# An antibody Fv against a FeoA-like domain

A site that mixes exposed hydrophobic groups with charges of both signs poses a double problem. A binder must cover the nonpolar surface while compensating any charge that it shields from water. The site studied here, on a bacterial ferrous iron transporter FeoA-like domain-containing protein, consisted mostly of strands and loops in which arginines and acids lay among leucines and prolines.

Target sequence: MASLSQLQVGQSARVDAIAGDTTLGQRLMALGLLPGTQLSVIRVAPLGDPITIETHGGQLSLRRADAQHVTVTVDPAQ

Starting Fv: VH: EVQLVQSGPELKKPGASVKVSCKASGYTFTSHVINWVRQAPGQGLEWMGWINAHKGETTYADDFKGRFVFSLDTSVSTAYLQISSLKAEDTAVYYCEREGEEPNWGQGTLVTVSS VL: DIQVTQSPSSLSASVGDRVTITCITSTDVFDFLNWYQQKPGKVPKLLISGASKLVPGVPSRFSGSGSGTDFTLTISSLQPEDVATYYCLQLDPSQDTFGQGTKVEIK

This is the structural model for those sequences.
Amino acid sequence: MASLSQLQVGQSARVDAIAGDTTLGQRLMALGLLPGTQLSVIRVAPLGDPITIETHGGQLSLRRADAQHVTVTVDPAQ
Amino acid sequence: EVQLVQSGPELKKPGASVKVSCKASGYTFTSHVINWVRQAPGQGLEWMGWINAHKGETTYADDFKGRFVFSLDTSVSTAYLQISSLKAEDTAVYYCEREGEEPNWGQGTLVTVSS
Amino acid sequence: DIQVTQSPSSLSASVGDRVTITCITSTDVFDFLNWYQQKPGKVPKLLISGASKLVPGVPSRFSGSGSGTDFTLTISSLQPEDVATYYCLQLDPSQDTFGQGTKVEIK
Repeated sequence: MASLSQLQVGQSARVDAIAGDTTLGQRLMALGLLPGTQLSVIRVAPLGDPITIETHGGQLSLRRADAQHVTVTVDPAQ
Repeated sequence: EVQLVQSGPELKKPGASVKVSCKASGYTFTSHVINWVRQAPGQGLEWMGWINAHKGETTYADDFKGRFVFSLDTSVSTAYLQISSLKAEDTAVYYCEREGEEPNWGQGTLVTVSS
Repeated sequence: DIQVTQSPSSLSASVGDRVTITCITSTDVFDFLNWYQQKPGKVPKLLISGASKLVPGVPSRFSGSGSGTDFTLTISSLQPEDVATYYCLQLDPSQDTFGQGTKVEIK
């Protein structure tokens, strides 16, 4: 079990859960980060913030501080 | 040591094509994004877009959709920028930049388009 | 289609002066804005990430502030080696945009 904040460019994962306060969780879910969502990390900006992920709903940039509240199962390396 | 080494300067006529290479070393090529940035003589920096070296996913800035194509050859850790139907206003230095926590820039490639 | 307006386009200042450069974005970009320095004939160099995070090795006289749409790069005491053109870069999920640049010279 890993946090989205720990992923590097090229890794993909499925969202298990979103922890943290209700407001952040609802905002992340409204942006498409729902349990079961498949995502991939497509870019990481200088000094590690923001990270940009791709989902079925498009691309989303997050601070690592917000991403740490998203629990994921990392896909096996292919 | 991370290095991005770009191909040498190009002199082209309008209507021709050019392919700039950006050979990477010192890191895992497929784990980073490569940005392309243009700078016309005496002008500012323009972000052109990026290519994700993992799966080849690309994004182009609006002004660079069409004649500008990013590509990769992962077997030699090299990113490419191809510009077709060259115009005089394409005269510029083209940079590749490895995005990430410790970004690195190529030395730039001057492309001159002159009739 | 985010617009980034950087000002001034150029400035001249004396060694030791406080220099302030601003970037205004057309939409809220949170703190996803970087500052770069480009000396004549050189590749750009990252100074500030995330609006205010100083890159290791960059002199502490450089600082960044702002969030949302209004961002500032400050050089607290201009030095001769700071002669360069400075750029902000806003980061959007799918597209980035540079400011027009600010050329800084010594009087």

All structures, and all judgments of whether binding rose, fell or held, were computed rather than measured. Numbering runs sequentially along each chain. Binder residues carry the prefix VH or VL, and unprefixed residues belong to the target. Each candidate was made from the incumbent, the best design up to that point.

## CDR-H3 and the segment from R43 to G48

Owing to VH T59->D + VH G100->L, the predicted complex weakened. In the starting design, VH T59 of CDR-H2 grazed Q59, and VH G100 made a backbone hydrogen bond with V44. The candidate had no reliable pose. Leucine may have crowded this close approach of main chains, although the added acid could also have been responsible.

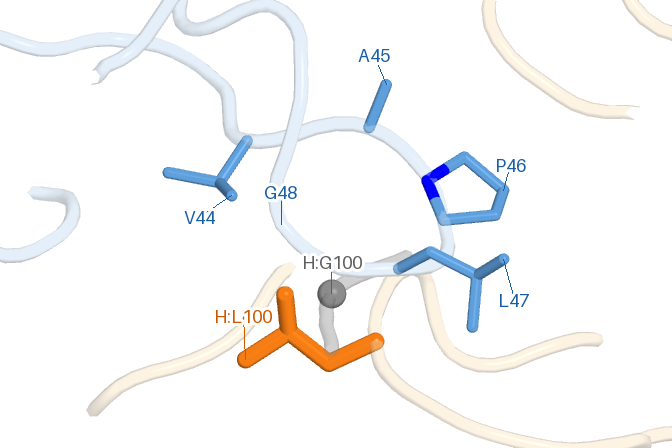
VH G100->L beside target V44 to G48, with the old side chain gray, the new one orange and target residues blue. In every panel, a dashed line is a polar contact in that particular model; some don't hold up in repeat predictions, and the text doesn't count them.

For the variant VH T59->G + VH E99->G + VH E101->K, predicted affinity fell far below the incumbent's. VH E99 had formed a salt bridge with R43 and packed against V44 and A45, while VH E101 had paired with R64. No dependable pose emerged, plausibly because one arginine lost a partner and the other was offered a like charge.

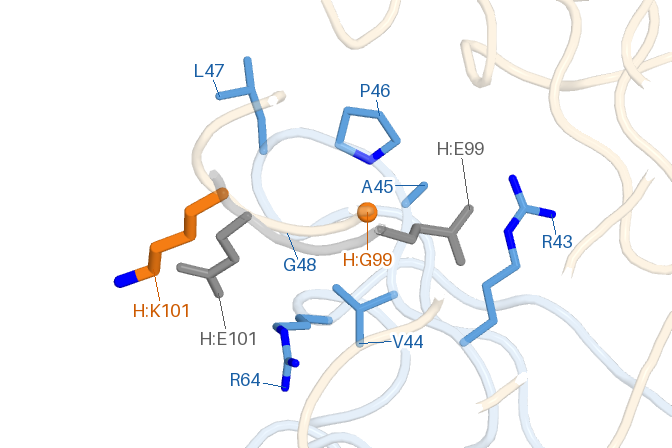
VH E101->K and VH E99->G with target R43 to G48 and R64.

The binder was next altered by VH G100->A + VH E101->W + VL S94->N. Its predicted grip tightened, and it became the incumbent. VH W101 gave up the salt bridge to R64 but kept the backbone hydrogen bond with L47, and it packed against L47, G48 and R64. A broad ring can cover both a leucine and the flank of an arginine, which may explain the gain. VH A100 lost the hydrogen bond to V44, and VL N94 in CDR-L3 only brushed Q59, as serine had.

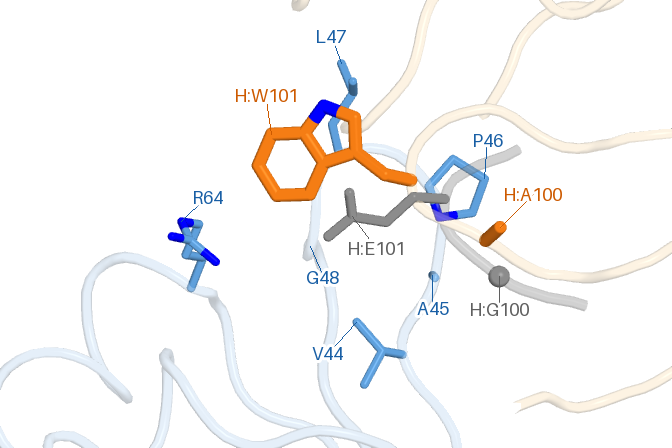
VH E101->W and VH G100->A with target V44 to G48 and R64.

After VH H32->Y + VH V33->T + VH W101->E, the binder showed a large loss in predicted affinity. Its pose was uncertain. Besides removing the ring, the edits enlarged a CDR-H1 residue that had skimmed V9 and put a hydroxyl where VH V33 had packed against R43. Glutamate at VH 101 had supported a pose in the starting design, so the CDR-H1 edits probably contributed.

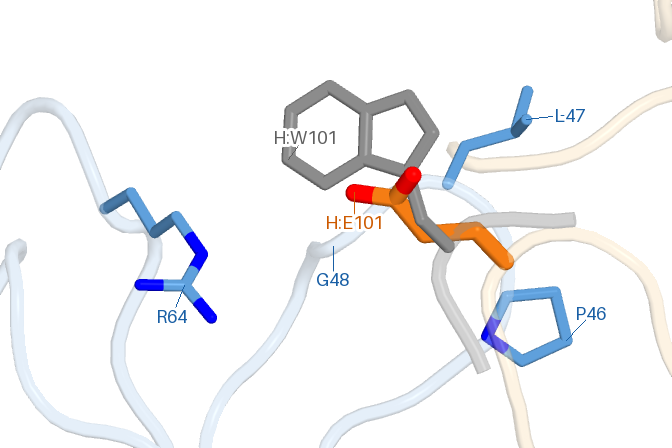
VH W101->E with target P46, L47, G48 and R64.

## CDR-L1, CDR-H2 and neighboring loops

The edits VL F30->L + VL N34->H were expected to leave the complex about as strong as before, and were not kept. VL L30 grazed R63 as phenylalanine had. VH and VL contacts were not simply additive in value: VL H34 packed more closely on P46 than asparagine, and VL D31 gained packing on R63, without evident benefit.

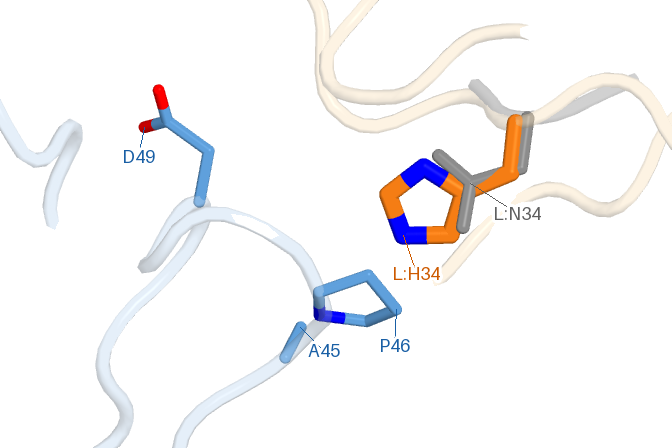
VL N34->H with target A45, P46 and D49.

Owing to VH E57->S + VL L91->S, the modelled complex weakened. VH E57 had sat near the like charge of E54, and VL L91 had lightly touched R43, A45 and P50. Neither serine held a steady contact. Removing a repulsion should help, so the loss may have come from the leucine, perhaps a space filler beside the target.

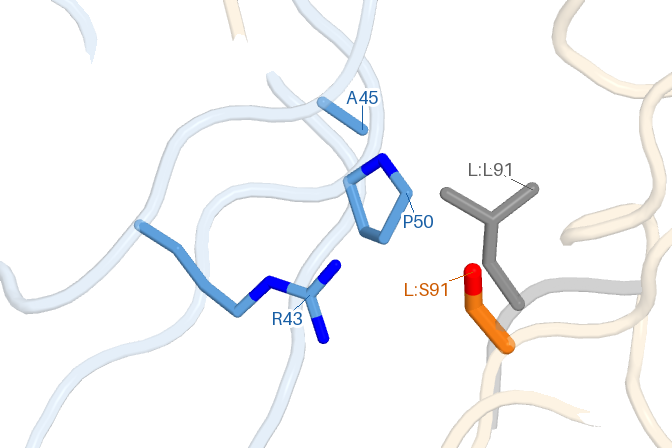
VL L91->S with target R43, A45 and P50.

The variant VH E57->Q + VL F30->G exceeded the incumbent in predicted affinity and replaced it. VH Q57 shed the charge near E54 but kept enough length to pack against I42. VL G30 lost only a marginal contact with R63. The glutamine offered the readier explanation, though it was not tested alone.

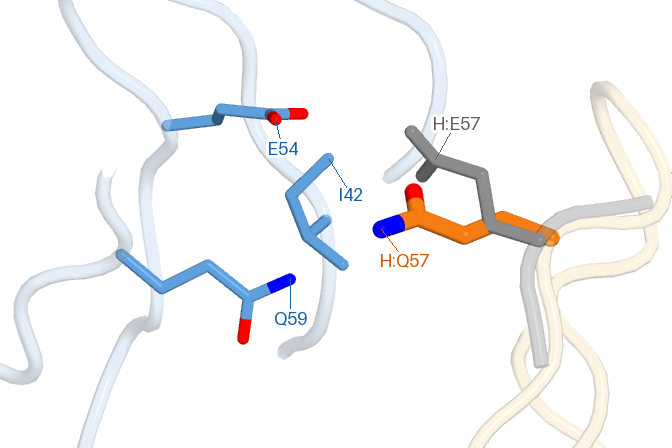
VH E57->Q with target I42, E54 and Q59.

The binder was then altered by VH S31->W + VH E99->Y + VL P93->N. Its predicted grip loosened greatly, and no trustworthy pose was found. VH S31 had only brushed Q8 and V9, and VL P93 had brushed Q59 and S61. VH E99 had both packed against R43 and balanced its charge. Tyrosine could not supply that charge, a likely source of the loss.

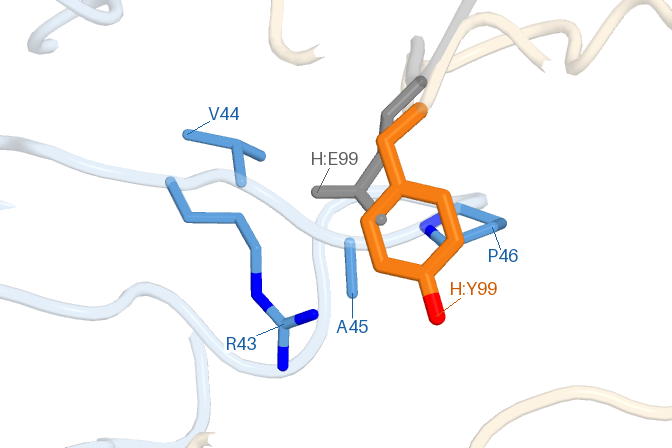
VH E99->Y with target R43, V44, A45 and P46.

## The surroundings of L47, R64 and R43

After VL S49->G + VL K53->E, the binder gained predicted affinity and became the incumbent. VL K53 in CDR-L2 had paired with D49. The glutamate paired with R64 instead and still packed on L47, despite lying near the like charge of D49. It may have supplied the counter-charge that R64 had lost when VH 101 became tryptophan. The framework glycine gave up serine's hydrogen bond to the P46 backbone, and elsewhere VL P93 settled against S61.

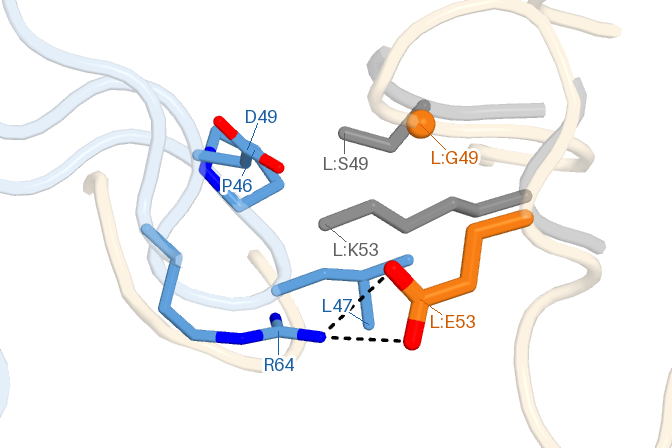
VL K53->E and VL S49->G with target P46, L47, D49 and R64.

The combination VH W50->F + VH A100->W + VL V55->I was expected to weaken the complex. The smaller ring at VH 50 kept R43 but lost I42, while VL I55 packed on L47 as valine had. VH W100 reached Q8 and V44, but those contacts apparently did not repay the lost packing or the cost of fitting a large side chain.

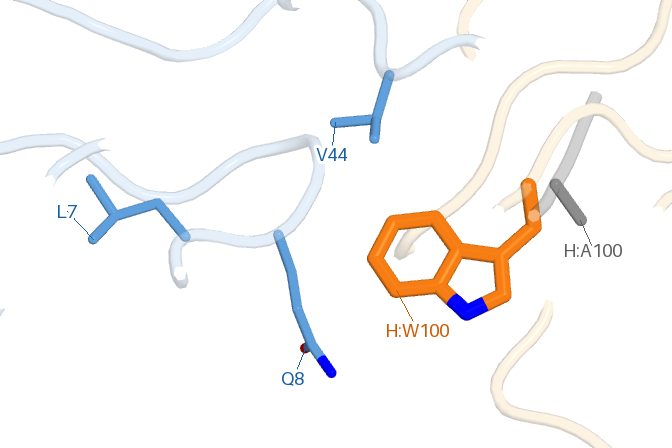
VH A100->W with target L7, Q8 and V44.

Owing to VH P103->R + VL D96->E, the predicted complex weakened sharply. VH P103 had rested on P46, and VL D96 had formed the other salt bridge to R43. The candidate could not be placed with confidence. Arginine replaced a compact nonpolar contact with a charge, and the longer acid may have fitted R43 poorly.

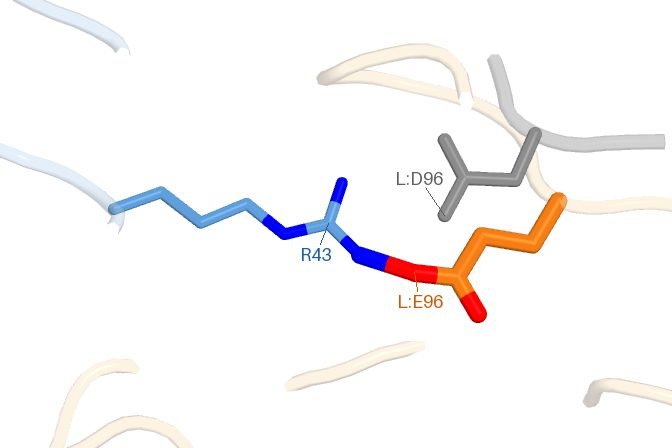
VL D96->E with target R43.

In the variant VH W101->E + VL E53->K, predicted affinity dropped below the incumbent's. Both original salt bridges returned, VH E101 with R64 and VL K53 with D49, and the glutamate also hydrogen-bonded to the G48 backbone. These polar contacts, which carry a cost in lost hydration, seemed worth less than a ring against R64 with an acid alongside.

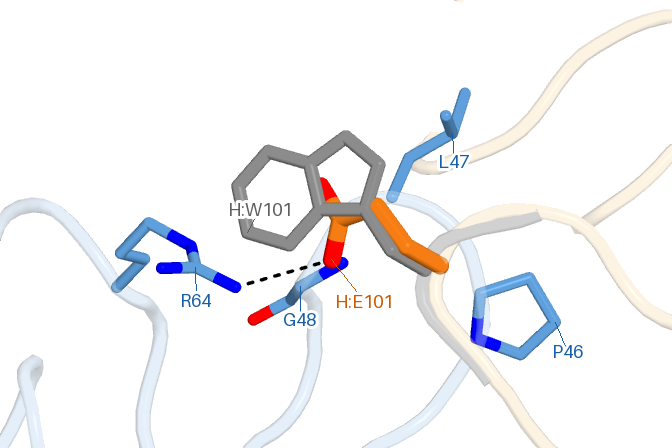
VH W101->E with target P46, L47, G48 and R64.

The binder was altered by VH H54->Y + VH W101->E + VL P93->R. Its predicted grip became much looser. VH Y54 packed on G10 as histidine had, VH E101 traded packing on G48 and R64 for polar contacts, and VL R93 only grazed S61. New hydrogen bonds from VL N94 to R43 and Q59 did not make up the difference.

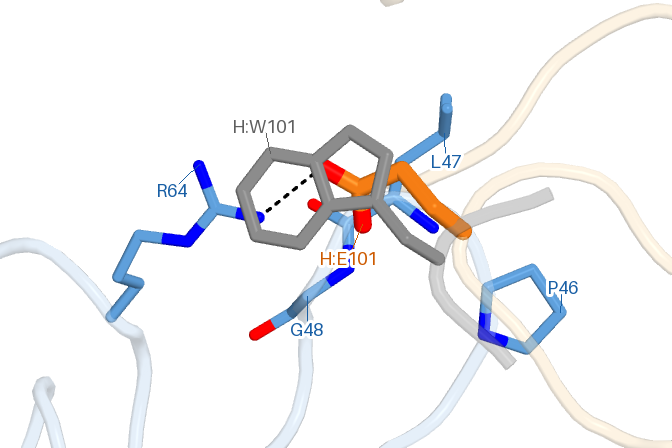
VH W101->E beside the target's P46 to G48 loop and R64.

After VH S31->T + VL G49->N, the binder showed a steep loss in predicted affinity. VH T31 remained peripheral, near Q8 and V9. VL N49 packed on L47 and hydrogen-bonded to the backbone at P46 and D49, where glycine had made little contact. The contacts did not explain this result.

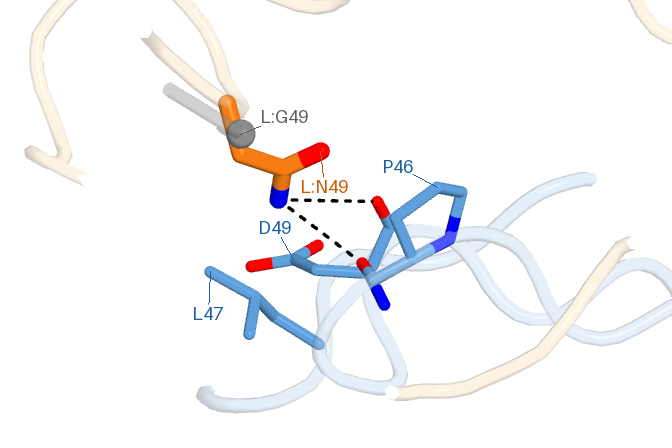
VL G49->N with target P46, L47 and D49.

## The strands bearing I42 and S61

The pair VL P93->Q + VL D96->R was expected to weaken the complex severely. It removed the proline that packed on S61 and put a positive charge where an acid had paired with R43. Repulsion between arginines was a likely cause, although no reliable pose was available to show it.

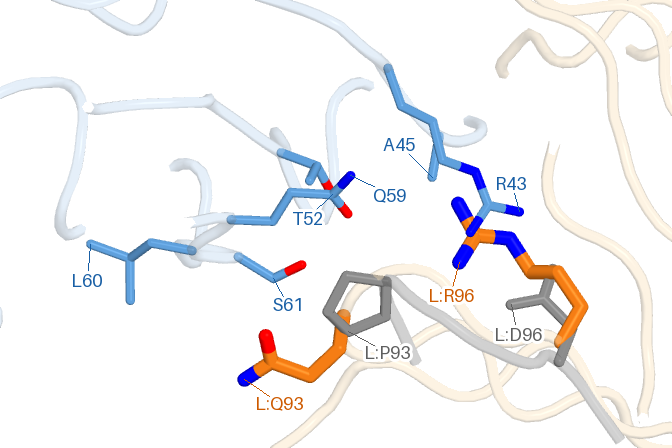
VL P93->Q and VL D96->R laid onto the incumbent's pose, with target R43, A45, T52 and Q59 to S61.

Owing to VL F32->M + VL E53->W, the modelled complex weakened greatly. VL F32 had spanned P50, S61, L62 and R63, whereas the narrower methionine held only P50 and R63. VL W53 lost the salt bridge to R64 and scarcely reached L47. Either loss could have mattered.

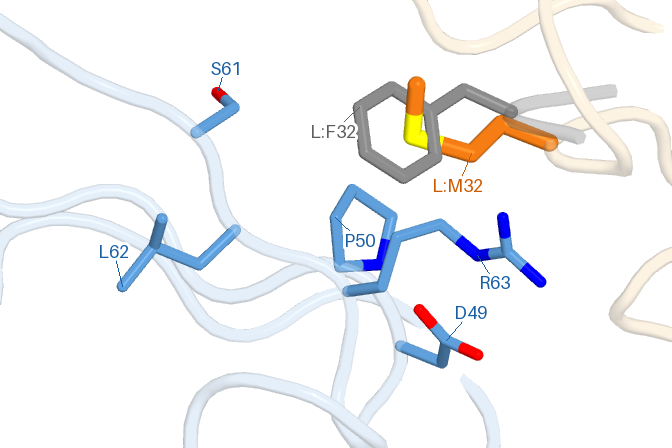
VL F32->M with target D49, P50, S61, L62 and R63.

For the variant VH N52->D + VL D96->E, predicted affinity lay far below the incumbent's, and the pose was unresolved. VH N52 had hydrogen-bonded to the I42 backbone, probably as a donor, a role that aspartate cannot fill. The longer acid at VL 96 again accompanied a large loss, though it was never tried alone.

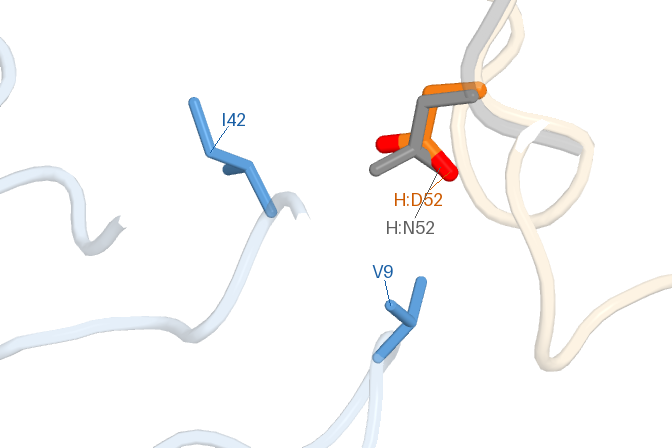
VH N52->D laid onto the incumbent's pose, with target V9 and I42.

The binder was altered by VH Q57->R + VL N34->V + VL P93->G. Its predicted grip stayed about the same, and the incumbent remained. VH R57 formed a salt bridge with E54, which glutamine had only skimmed. VL V34 lost a faint contact with P46, and VL G93 loosened the packing on S61. The new ion pair was either worth little or offset by those losses.

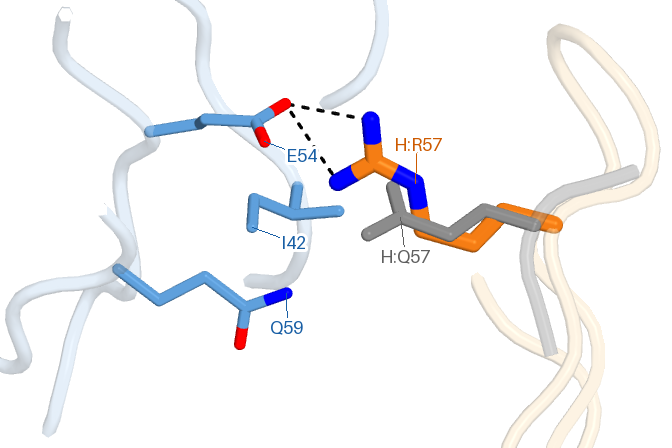
VH Q57->R with target I42, E54 and Q59.

## The interface as a whole

The best design carried VH E57->Q + VH G100->A + VH E101->W + VL F30->G + VL S49->G + VL K53->E + VL S94->N. It had a confidently modelled interface and was predicted to bind far better than the starting Fv.

Final Fv: VH: EVQLVQSGPELKKPGASVKVSCKASGYTFTSHVINWVRQAPGQGLEWMGWINAHKGQTTYADDFKGRFVFSLDTSVSTAYLQISSLKAEDTAVYYCEREAWEPNWGQGTLVTVSS VL: DIQVTQSPSSLSASVGDRVTITCITSTDVGDFLNWYQQKPGKVPKLLIGGASELVPGVPSRFSGSGSGTDFTLTISSLQPEDVATYYCLQLDPNQDTFGQGTKVEIK

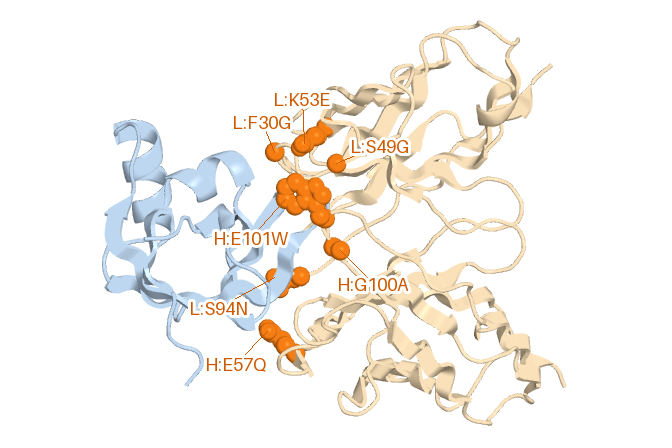
The whole final complex, with the target pale blue, the binder pale orange and side chains that differ from the start shown as orange spheres.

The predictions favored meeting the target's arginines with both charge and packing. R43 was served by glutamate at VH 99 and aspartate at VL 96, with VH V33 and VH W50 alongside. R64 was best served by tryptophan at VH 101 and glutamate at VL 53, and R63 by VL D31 and the ring of VL F32. Nonpolar side chains at VH 103, VL 46 and VL 55 covered P46 and L47, while the amide of VH N52 held the I42 backbone.

The favored designs kept VH 100 and VL 49 small and had no acid at VH 57. Because edits came in groups, these preferences remain inferences. The predictions argued against removing or lengthening the acids at R43, shrinking the rings at VH 50 and VL 32, and giving up broad packing merely to add a hydrogen bond or salt bridge.